Researcher: The target is a bacterial type III secretion system needle protein, with this sequence: MNIGNKAPGLDLGSMFQTGVNSIGDKGKELQARMENLMSQDQVSPEDMMQIQFEMGQYNAALEALSSVTKSMTDMLKSLSQRTG

The starting minibinder is: SALVRLLRRIIRNLARLAGELDELARIARRASREAGRRGDRPFSALLATVARQADEVKAIVQERGREVQPVLDELQ

Predicted structure:
């Protein structure tokens, strides 16, 4: 629920939420742009460049989420897989 | 507990994101096929790339959810 209420040591939770929201937002922007361009008879080189730019931003957000998620998963596996 | 609530939130948000990515991939594939029918191969290929990338992100998100679930189950 409120990941950010805990402490600076839970910045991974806040970063995770930011990453999820960012990827979601960029996906919706890509969807809207694709649908808009498909409603037109012509797609210009400038339109193509805009999608490629937005994909680059999407890739950057993915890399951030992947890094945060990996860190969180490794921490959780450590807690679960205590050698006994 | 706070850890249990955190894990539940993580799993819920991962599931929501996976659904949004699935939707994006479906729309991009449809758009890619239509662009192809119009003869716009560069645009069709770009849209197919968007779809493939959305699927790859979805798979990562789903894998992370599957990795978290057993930890949550042990704590409940």
């Amino acid at each position: 629920m409120n990941i950010g209420n805990k402490a600076p040591g839970l910045d991974l939770g806040s970063m995770f939420q930011t990453g999820v929201n960012s990827i979601g937002d960029k996906g919706k922007e890509l969807q809207a742009r694709m649908e808009n361009l498909m409603s037109q008879d012509q797609v210009s080189p400038e339109d193509m460049m805009q999608i490629q730019f937005e994909m680059g931003q999407y890739n950057a957000a993915l890399e951030a989420l992947s890094s945060v998620t990996k860190s969180m998963t490794d921490m959780l596996k450590s807690l679960s897989q205590r050698t006994g | 507990s706070a850890l249990v609530r955190l894990l539940r939130r993580i799993i819920r948000n991962l599931a929501r994101l996976a659904g949004e990515l699935d939707e994006l991939a479906r729309i991009a594939r449809r758009a890619s096929r239509e662009a192809g029918r119009r003869g716009d191969r560069p645009f069709s290929a770009l849209l197919a790339t968007v779809a493939r990338q959305a699927d790859e992100v979805k798979a990562i998100v789903q894998e992370r959810g599957r990795e978290v679930q057993p930890v949550l189950d042990e704590l409940q």

Modeller: Every structure and binding outcome here is a computed prediction rather than a measurement.

Researcher: Were the binder to carry leucine 6 to proline, how would it fare against the starting template?

Modeller: Likely on par. Leu6, early in the first helix, rests against target Ile3, whereas proline only grazes Ile3 and Gly4. Elsewhere, binder Ala35 gains contact with target Met38. Proline disrupts helices, but may be tolerable this near an end. The template stays.

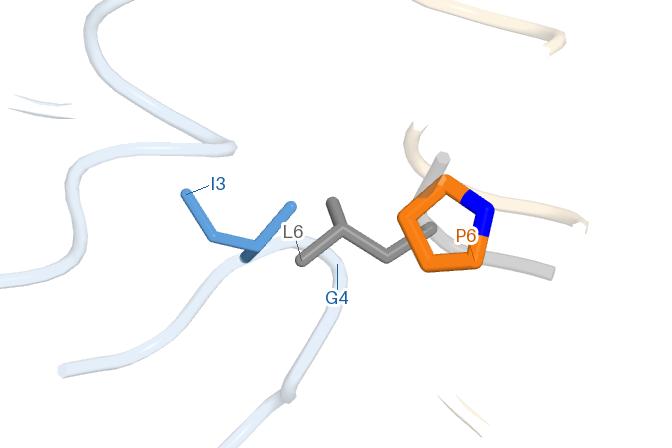
Leucine 6 to proline, with the old side chain gray, the new one orange, and target Ile3 and Gly4 blue. These views use one predicted model apiece and draw its polar contacts as dashes; only those that persist from model to model count as bonds in the text.

Researcher: Would arginine 64 to tyrosine be an upgrade?

Modeller: No, a large predicted downgrade. Arg64, in the second helix, lies against target Thr69, and the variant has no reliable placement on the target. A rigid ring may fit poorly where a flexible, charged chain sits.

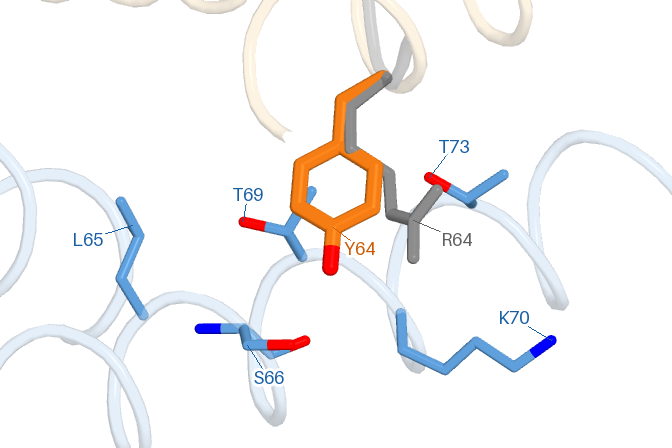
Arginine 64 to tyrosine, overlaid on the template's pose, near target Ser66, Thr69 and Lys70.

Researcher: Does binding survive glutamate 20 to proline intact?

Modeller: No, it is predicted to weaken. Binder Glu20 only brushes target Gly24, so there is little contact to lose, yet the docking becomes uncertain. Proline lacks the amide hydrogen a helix needs, and probably distorts the middle of the first helix.

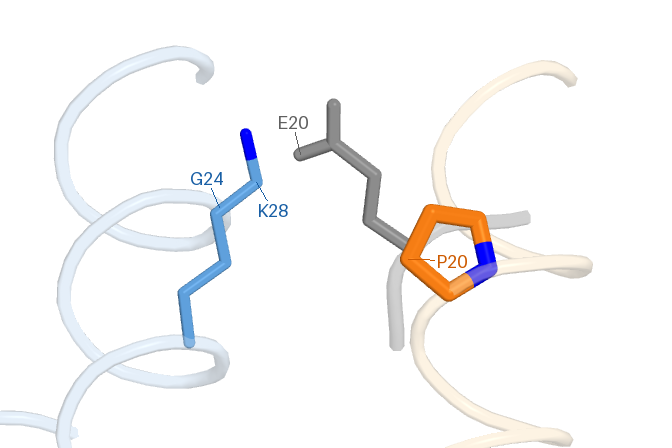
Glutamate 20 to proline, beside target Gly24 and Lys28.

Researcher: Can a variant with phenylalanine 43 to valine and valine 50 to alanine out-bind the template?

Modeller: No, it is expected to fall short. In the second helix, Phe43 nestles among target Leu37, Met38, Val43 and Met48, while binder Val50 meets target Met34 and Met55. No dependable complex emerges for the variant. Both mutations shrink hydrophobic side chains, plausibly leaving gaps, but their effects cannot be separated.

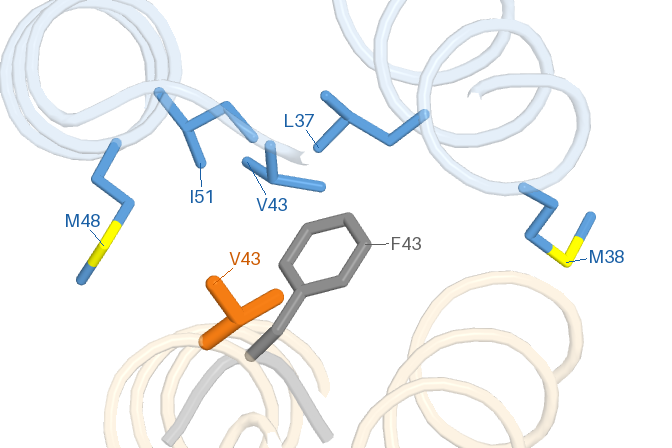
Phenylalanine 43 to valine, among target Leu37, Met38, Val43 and Met48.

Researcher: Does alanine 31 to tyrosine, with phenylalanine 43 to leucine, favour binding or disfavour it?

Modeller: Neither, the predictions suggest. In the first helix, Ala31 touches target Met38, and tyrosine extends that to Met34 and Glu35. Binder Leu43, however, scarcely reaches the hydrophobic cluster that phenylalanine fills. A gain may be cancelling a loss, and the template is unchanged.

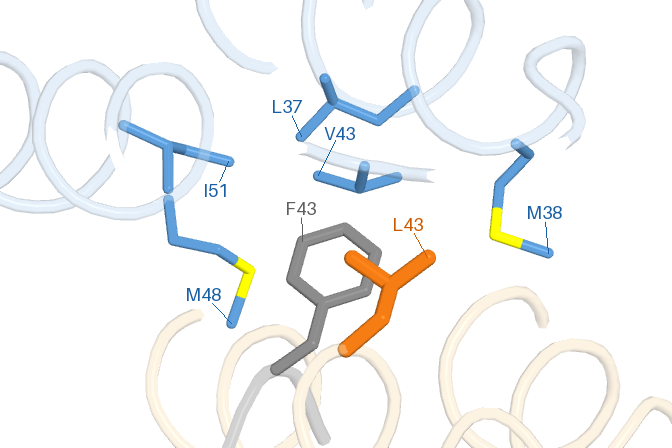
Phenylalanine 43 to leucine, among target Leu37, Met38, Val43 and Met48.

Researcher: Alanine 54 to serine: keep or toss?

Modeller: Either, as predicted binding is about the same, so alanine stays. Neither residue makes lasting contact with the target from this second-helix position, which may be why the added hydroxyl matters little. New contacts elsewhere, binder Ala35 with target Met38 and binder Arg64 with target Ser66, bring no evident benefit.

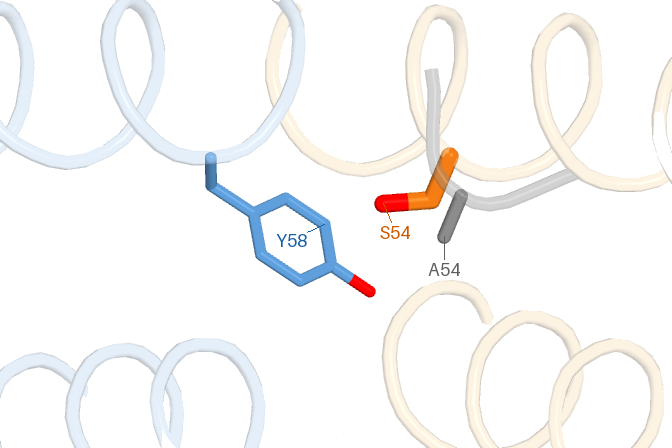
Alanine 54 to serine, with target Tyr58.

Researcher: How would the binder fare with arginine 9 to tyrosine and isoleucine 10 to phenylalanine?

Modeller: Worse than the template, by prediction. In the first helix, Arg9 contacts target Met1, and binder Ile10 fits against target Phe16 and Met72. The variant cannot be placed with confidence. Neighbouring aromatic rings may crowd this patch, though either mutation alone could be responsible.

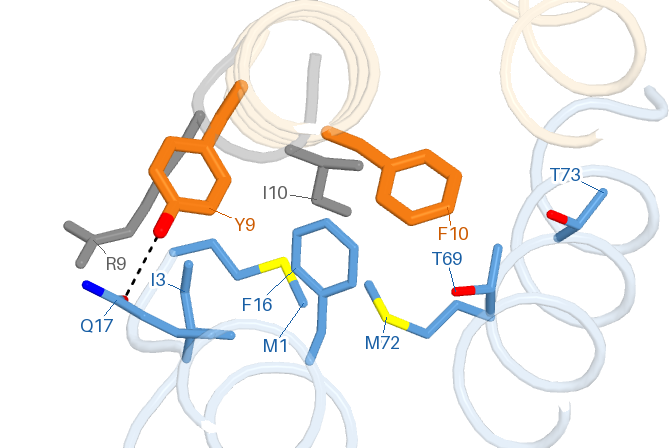
Arginine 9 to tyrosine and isoleucine 10 to phenylalanine, near target Met1, Phe16 and Met72.

Researcher: Suppose the mutation is leucine 24 to tryptophan. Is that an upgrade?

Modeller: No, a computed downgrade. Leu24, in the first helix, leans on target Gln31, and with tryptophan the binder's position is unresolved. The much larger indole ring probably lacks room between the helices.

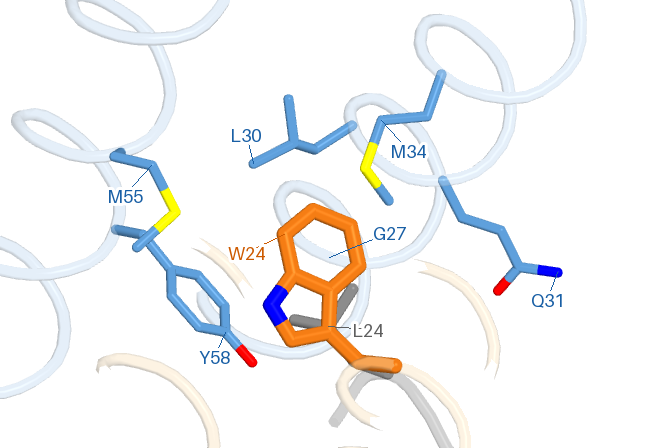
Leucine 24 to tryptophan, near target Leu30, Gln31, Met34 and Tyr58.

Researcher: Does binding hold up under leucine 17 to methionine and arginine 30 to glycine?

Modeller: No, modelled binding weakens, and no clear arrangement emerges. Both sit in the first helix, where Leu17 meets target Ile23 and Arg30 has no consistent partner. Flexible methionine might fit less snugly, or glycine might loosen the helix; this pair cannot tell us which.

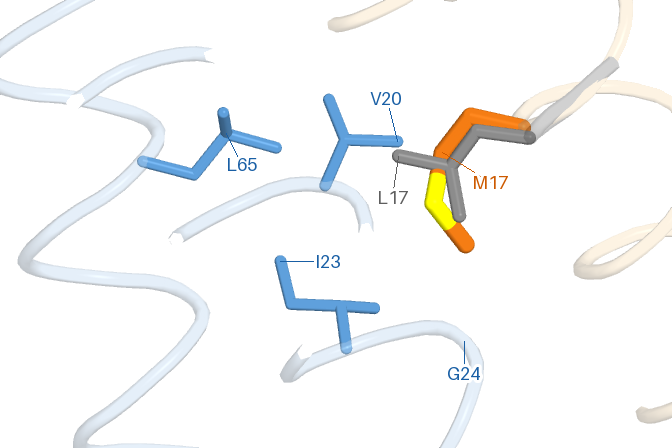
Leucine 17 to methionine, overlaid on the template's pose, near target Val20, Ile23 and Leu65.

Researcher: Can asparagine 13 to threonine, with arginine 64 to histidine, beat the template?

Modeller: No, it falls short in the predictions. Asn13, in the first helix, touches target Phe16 and hydrogen-bonds to Gln17, while binder Arg64 meets target Thr69. The variant's contacts are too uncertain to describe. Threonine is branched near the backbone and may miss that bond, and histidine lacks arginine's reach, so either could contribute.

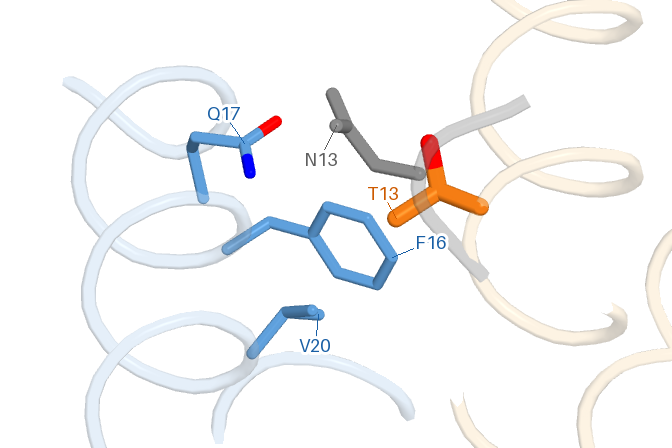
Asparagine 13 to threonine, beside target Phe16, Gln17 and Val20.

Researcher: Arginine 64 to asparagine: keep or toss?

Modeller: Toss; predicted binding worsens. The template's contact with target Thr69 gives way to an ill-defined complex. Tyrosine, histidine and asparagine here all appear in poorer variants, so ring bulk cannot be the whole story. Arginine's length or positive charge probably matters.

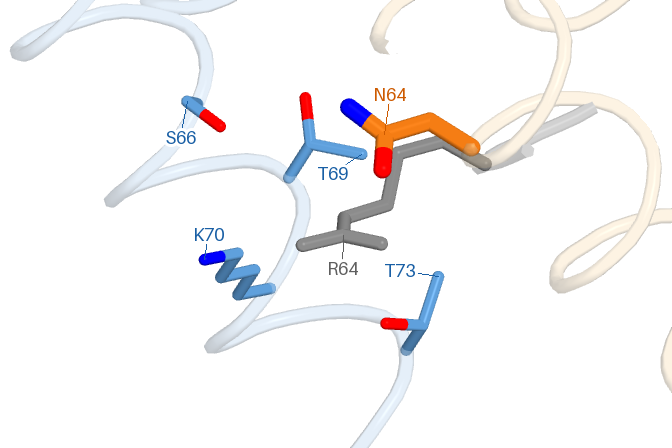
Arginine 64 to asparagine, near target Ser66, Thr69, Lys70 and Thr73.

Researcher: Were the binder to carry asparagine 13 to phenylalanine and phenylalanine 43 to tryptophan, how would it compare?

Modeller: It is expected to bind worse, and its placement is doubtful. Phenylalanine cannot reproduce asparagine's hydrogen bond to target Gln17, and tryptophan may overfill the site around target Leu37 and Met48. Neither explanation is tested alone.

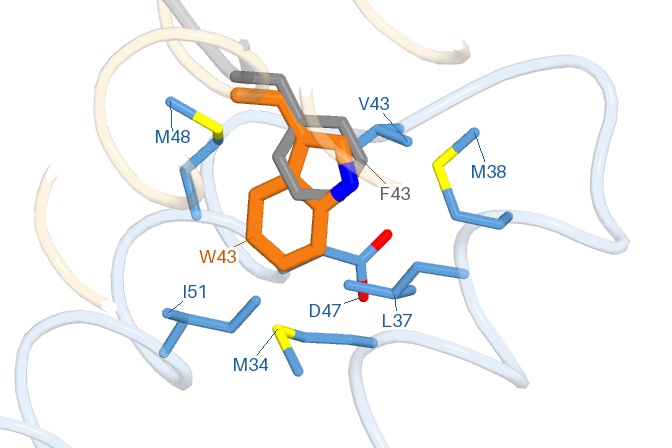
Phenylalanine 43 to tryptophan, overlaid on the template's pose, among target Leu37, Met38, Val43 and Met48.

Researcher: Would asparagine 13 to glutamine, with glutamine 53 to histidine, be an upgrade?

Modeller: No, the prediction is more of a wash. Binder Gln13 still touches target Phe16 but loses the bond to Gln17. In the second helix, His53 trades a hydrogen bond with target Asn59 for contact with Met55. Those bonds seem replaceable, perhaps because polar groups can bond to water instead. The starting design remains the template.

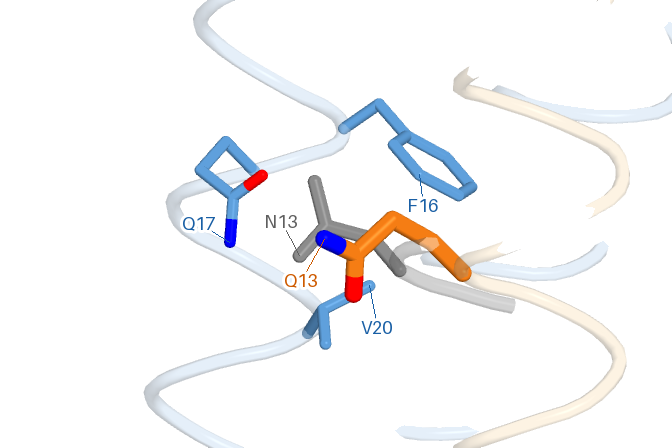
Asparagine 13 to glutamine, beside target Phe16, Gln17 and Val20.

Researcher: Does alanine 31 to tyrosine alone favour binding or disfavour it?

Modeller: It strongly favours predicted binding, and this variant becomes the template. Alanine reaches only target Met38, while tyrosine spans Met34, Glu35 and Met38. Methionines pack well against aromatic rings, which plausibly explains the gain. It also suggests that leucine at binder position 43 cancels this benefit in the earlier pairing.

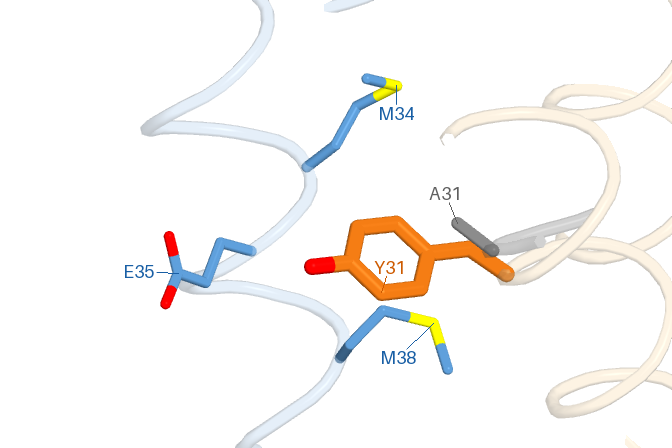
Alanine 31 to tyrosine, beside target Met34, Glu35 and Met38.

Researcher: Does binding survive leucine 3 to alanine and leucine 21 to isoleucine?

Modeller: Yes, and it is predicted to improve greatly, so both first-helix mutations join the template. Binder Leu3 rests on target Leu76, which alanine hardly reaches. Binder Leu21 sits against target Tyr58, whereas isoleucine only skims Tyr58 and Leu62. Elsewhere, binder Leu6, Ala35 and Val71 gain target Ile3, Met38 and Thr73 respectively, while binder Gln53 loses its bond to target Asn59. These contacts do not readily explain so large a gain, and neither mutation can take sole credit.

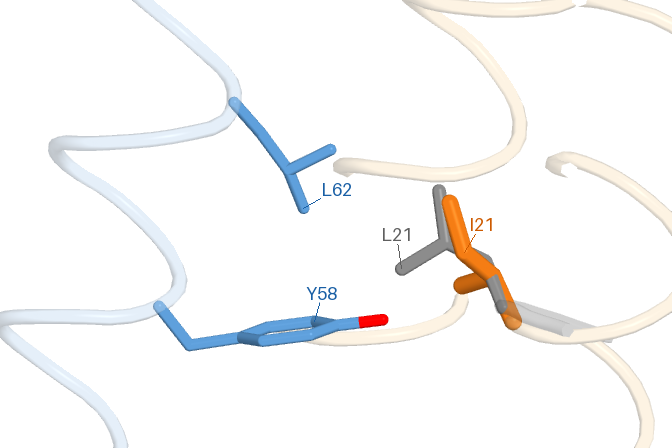
Leucine 21 to isoleucine, beside target Tyr58 and Leu62.

Researcher: Can the valine 57 to lysine variant out-bind that template?

Modeller: Yes, it is predicted to, and lysine is carried forward. Val57, in the second helix, touches target Leu62. Lysine keeps that contact, lies along target Asn59 and Glu63, and forms a salt bridge with Glu63. Its long hydrocarbon stem and charged tip appear to suit a hydrophobic patch with an acidic edge. Other contacts shift too: binder Arg16 gains a hydrogen bond to target Asn21, and binder Leu6 moves from target Ile3 to Leu12, while binder Leu24 and Val71 lose target Gln31 and Thr73 respectively.

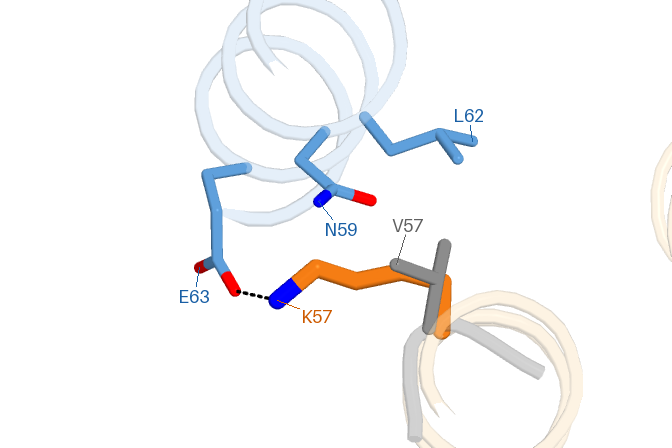
Valine 57 to lysine, beside target Asn59, Leu62 and Glu63.

Researcher: Asparagine 13 to leucine, with tyrosine 31 to isoleucine: keep or toss?

Modeller: Either; computed binding hardly changes, and the template stands. Binder Leu13 touches target Phe16, Gln17 and Val20 without asparagine's hydrogen bond. Binder Ile31 covers the same target residues as tyrosine, and binder Arg30 gains a salt bridge with target Glu35. Position 31 may therefore need hydrophobic bulk more than a ring, though the mutations could be offsetting each other.

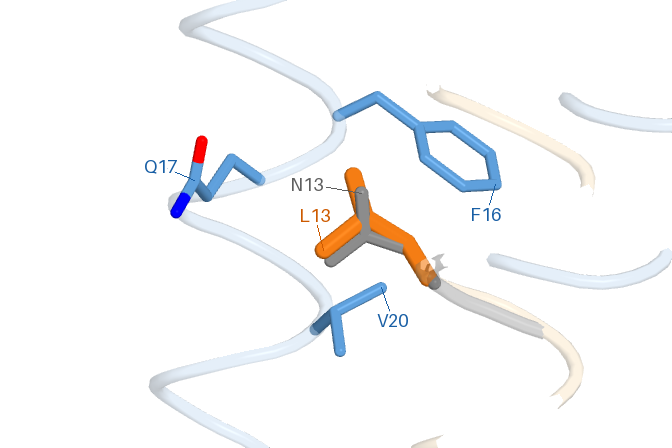
Asparagine 13 to leucine, beside target Phe16, Gln17 and Val20.

Researcher: How would glutamate 34 to valine fare against the template?

Modeller: It is expected to be on par, and is not adopted. Late in the first helix, valine settles against target Met38, which glutamate only brushes. Neighbouring binder Ala35 loses that same methionine, so one contact may simply replace another. Binder Arg64 also picks up target Lys70, without apparent advantage.

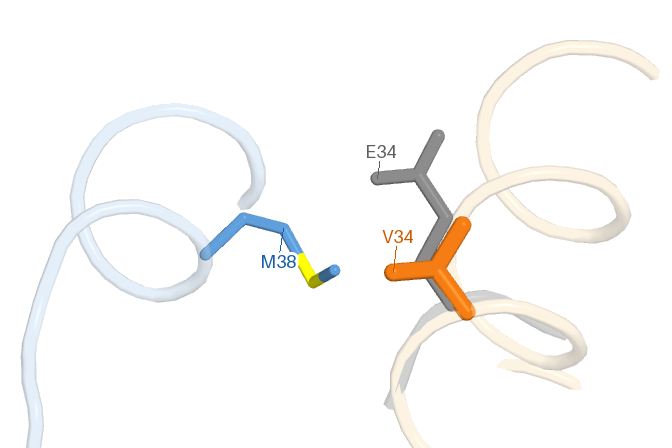
Glutamate 34 to valine, beside target Met38.

Researcher: Which design comes out best overall?

Modeller: The one combining leucine 3 to alanine, leucine 21 to isoleucine, alanine 31 to tyrosine and valine 57 to lysine. It is predicted to bind far better than the start, with a confidently modelled interface. Its sequence is: SAAVRLLRRIIRNLARLAGEIDELARIARRYSREAGRRGDRPFSALLATVARQADEKKAIVQERGREVQPVLDELQ

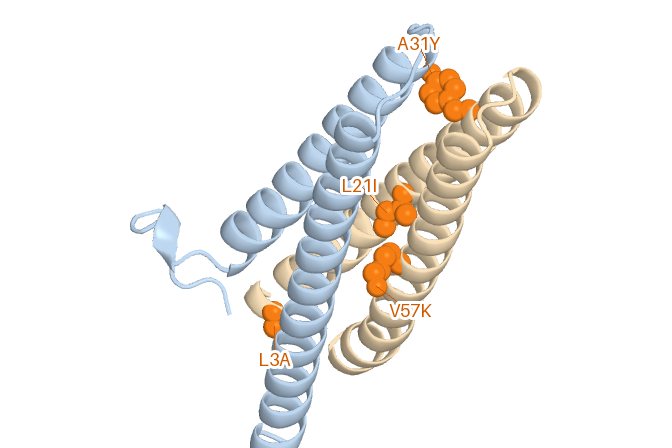
The final complex, with the target pale blue, the binder pale orange, and side chains that differ from the start as orange spheres.

Researcher: What does this target want from a binder?

Modeller: The predictions favour two helices presenting a long, closely fitted hydrophobic face. Binder Ile10 and Leu14 meet target Phe16, binder Leu17 and Ile21 meet target Leu62, and binder Leu24 meets target Leu30 and Tyr58. The benefit of Ile21 is seen only together with binder Ala3. At the target's methionine-rich end, the binder does best with phenylalanine at 43, flanked by Leu46 and Val50, and a substantial side chain at 31, tyrosine or perhaps isoleucine, across target Met34 and Met38.

Among polar positions, they favour lysine at 57, paired with target Glu63, and arginine at 64, beside target Ser66 and Thr69. The hydrogen bonds from binder positions 13 and 53 look negotiable. They argue against proline in mid-helix, tryptophan at 24 and replacing Arg64, and, less certainly because the mutations come in pairs, against resizing Phe43 or putting aromatic rings at both 9 and 10.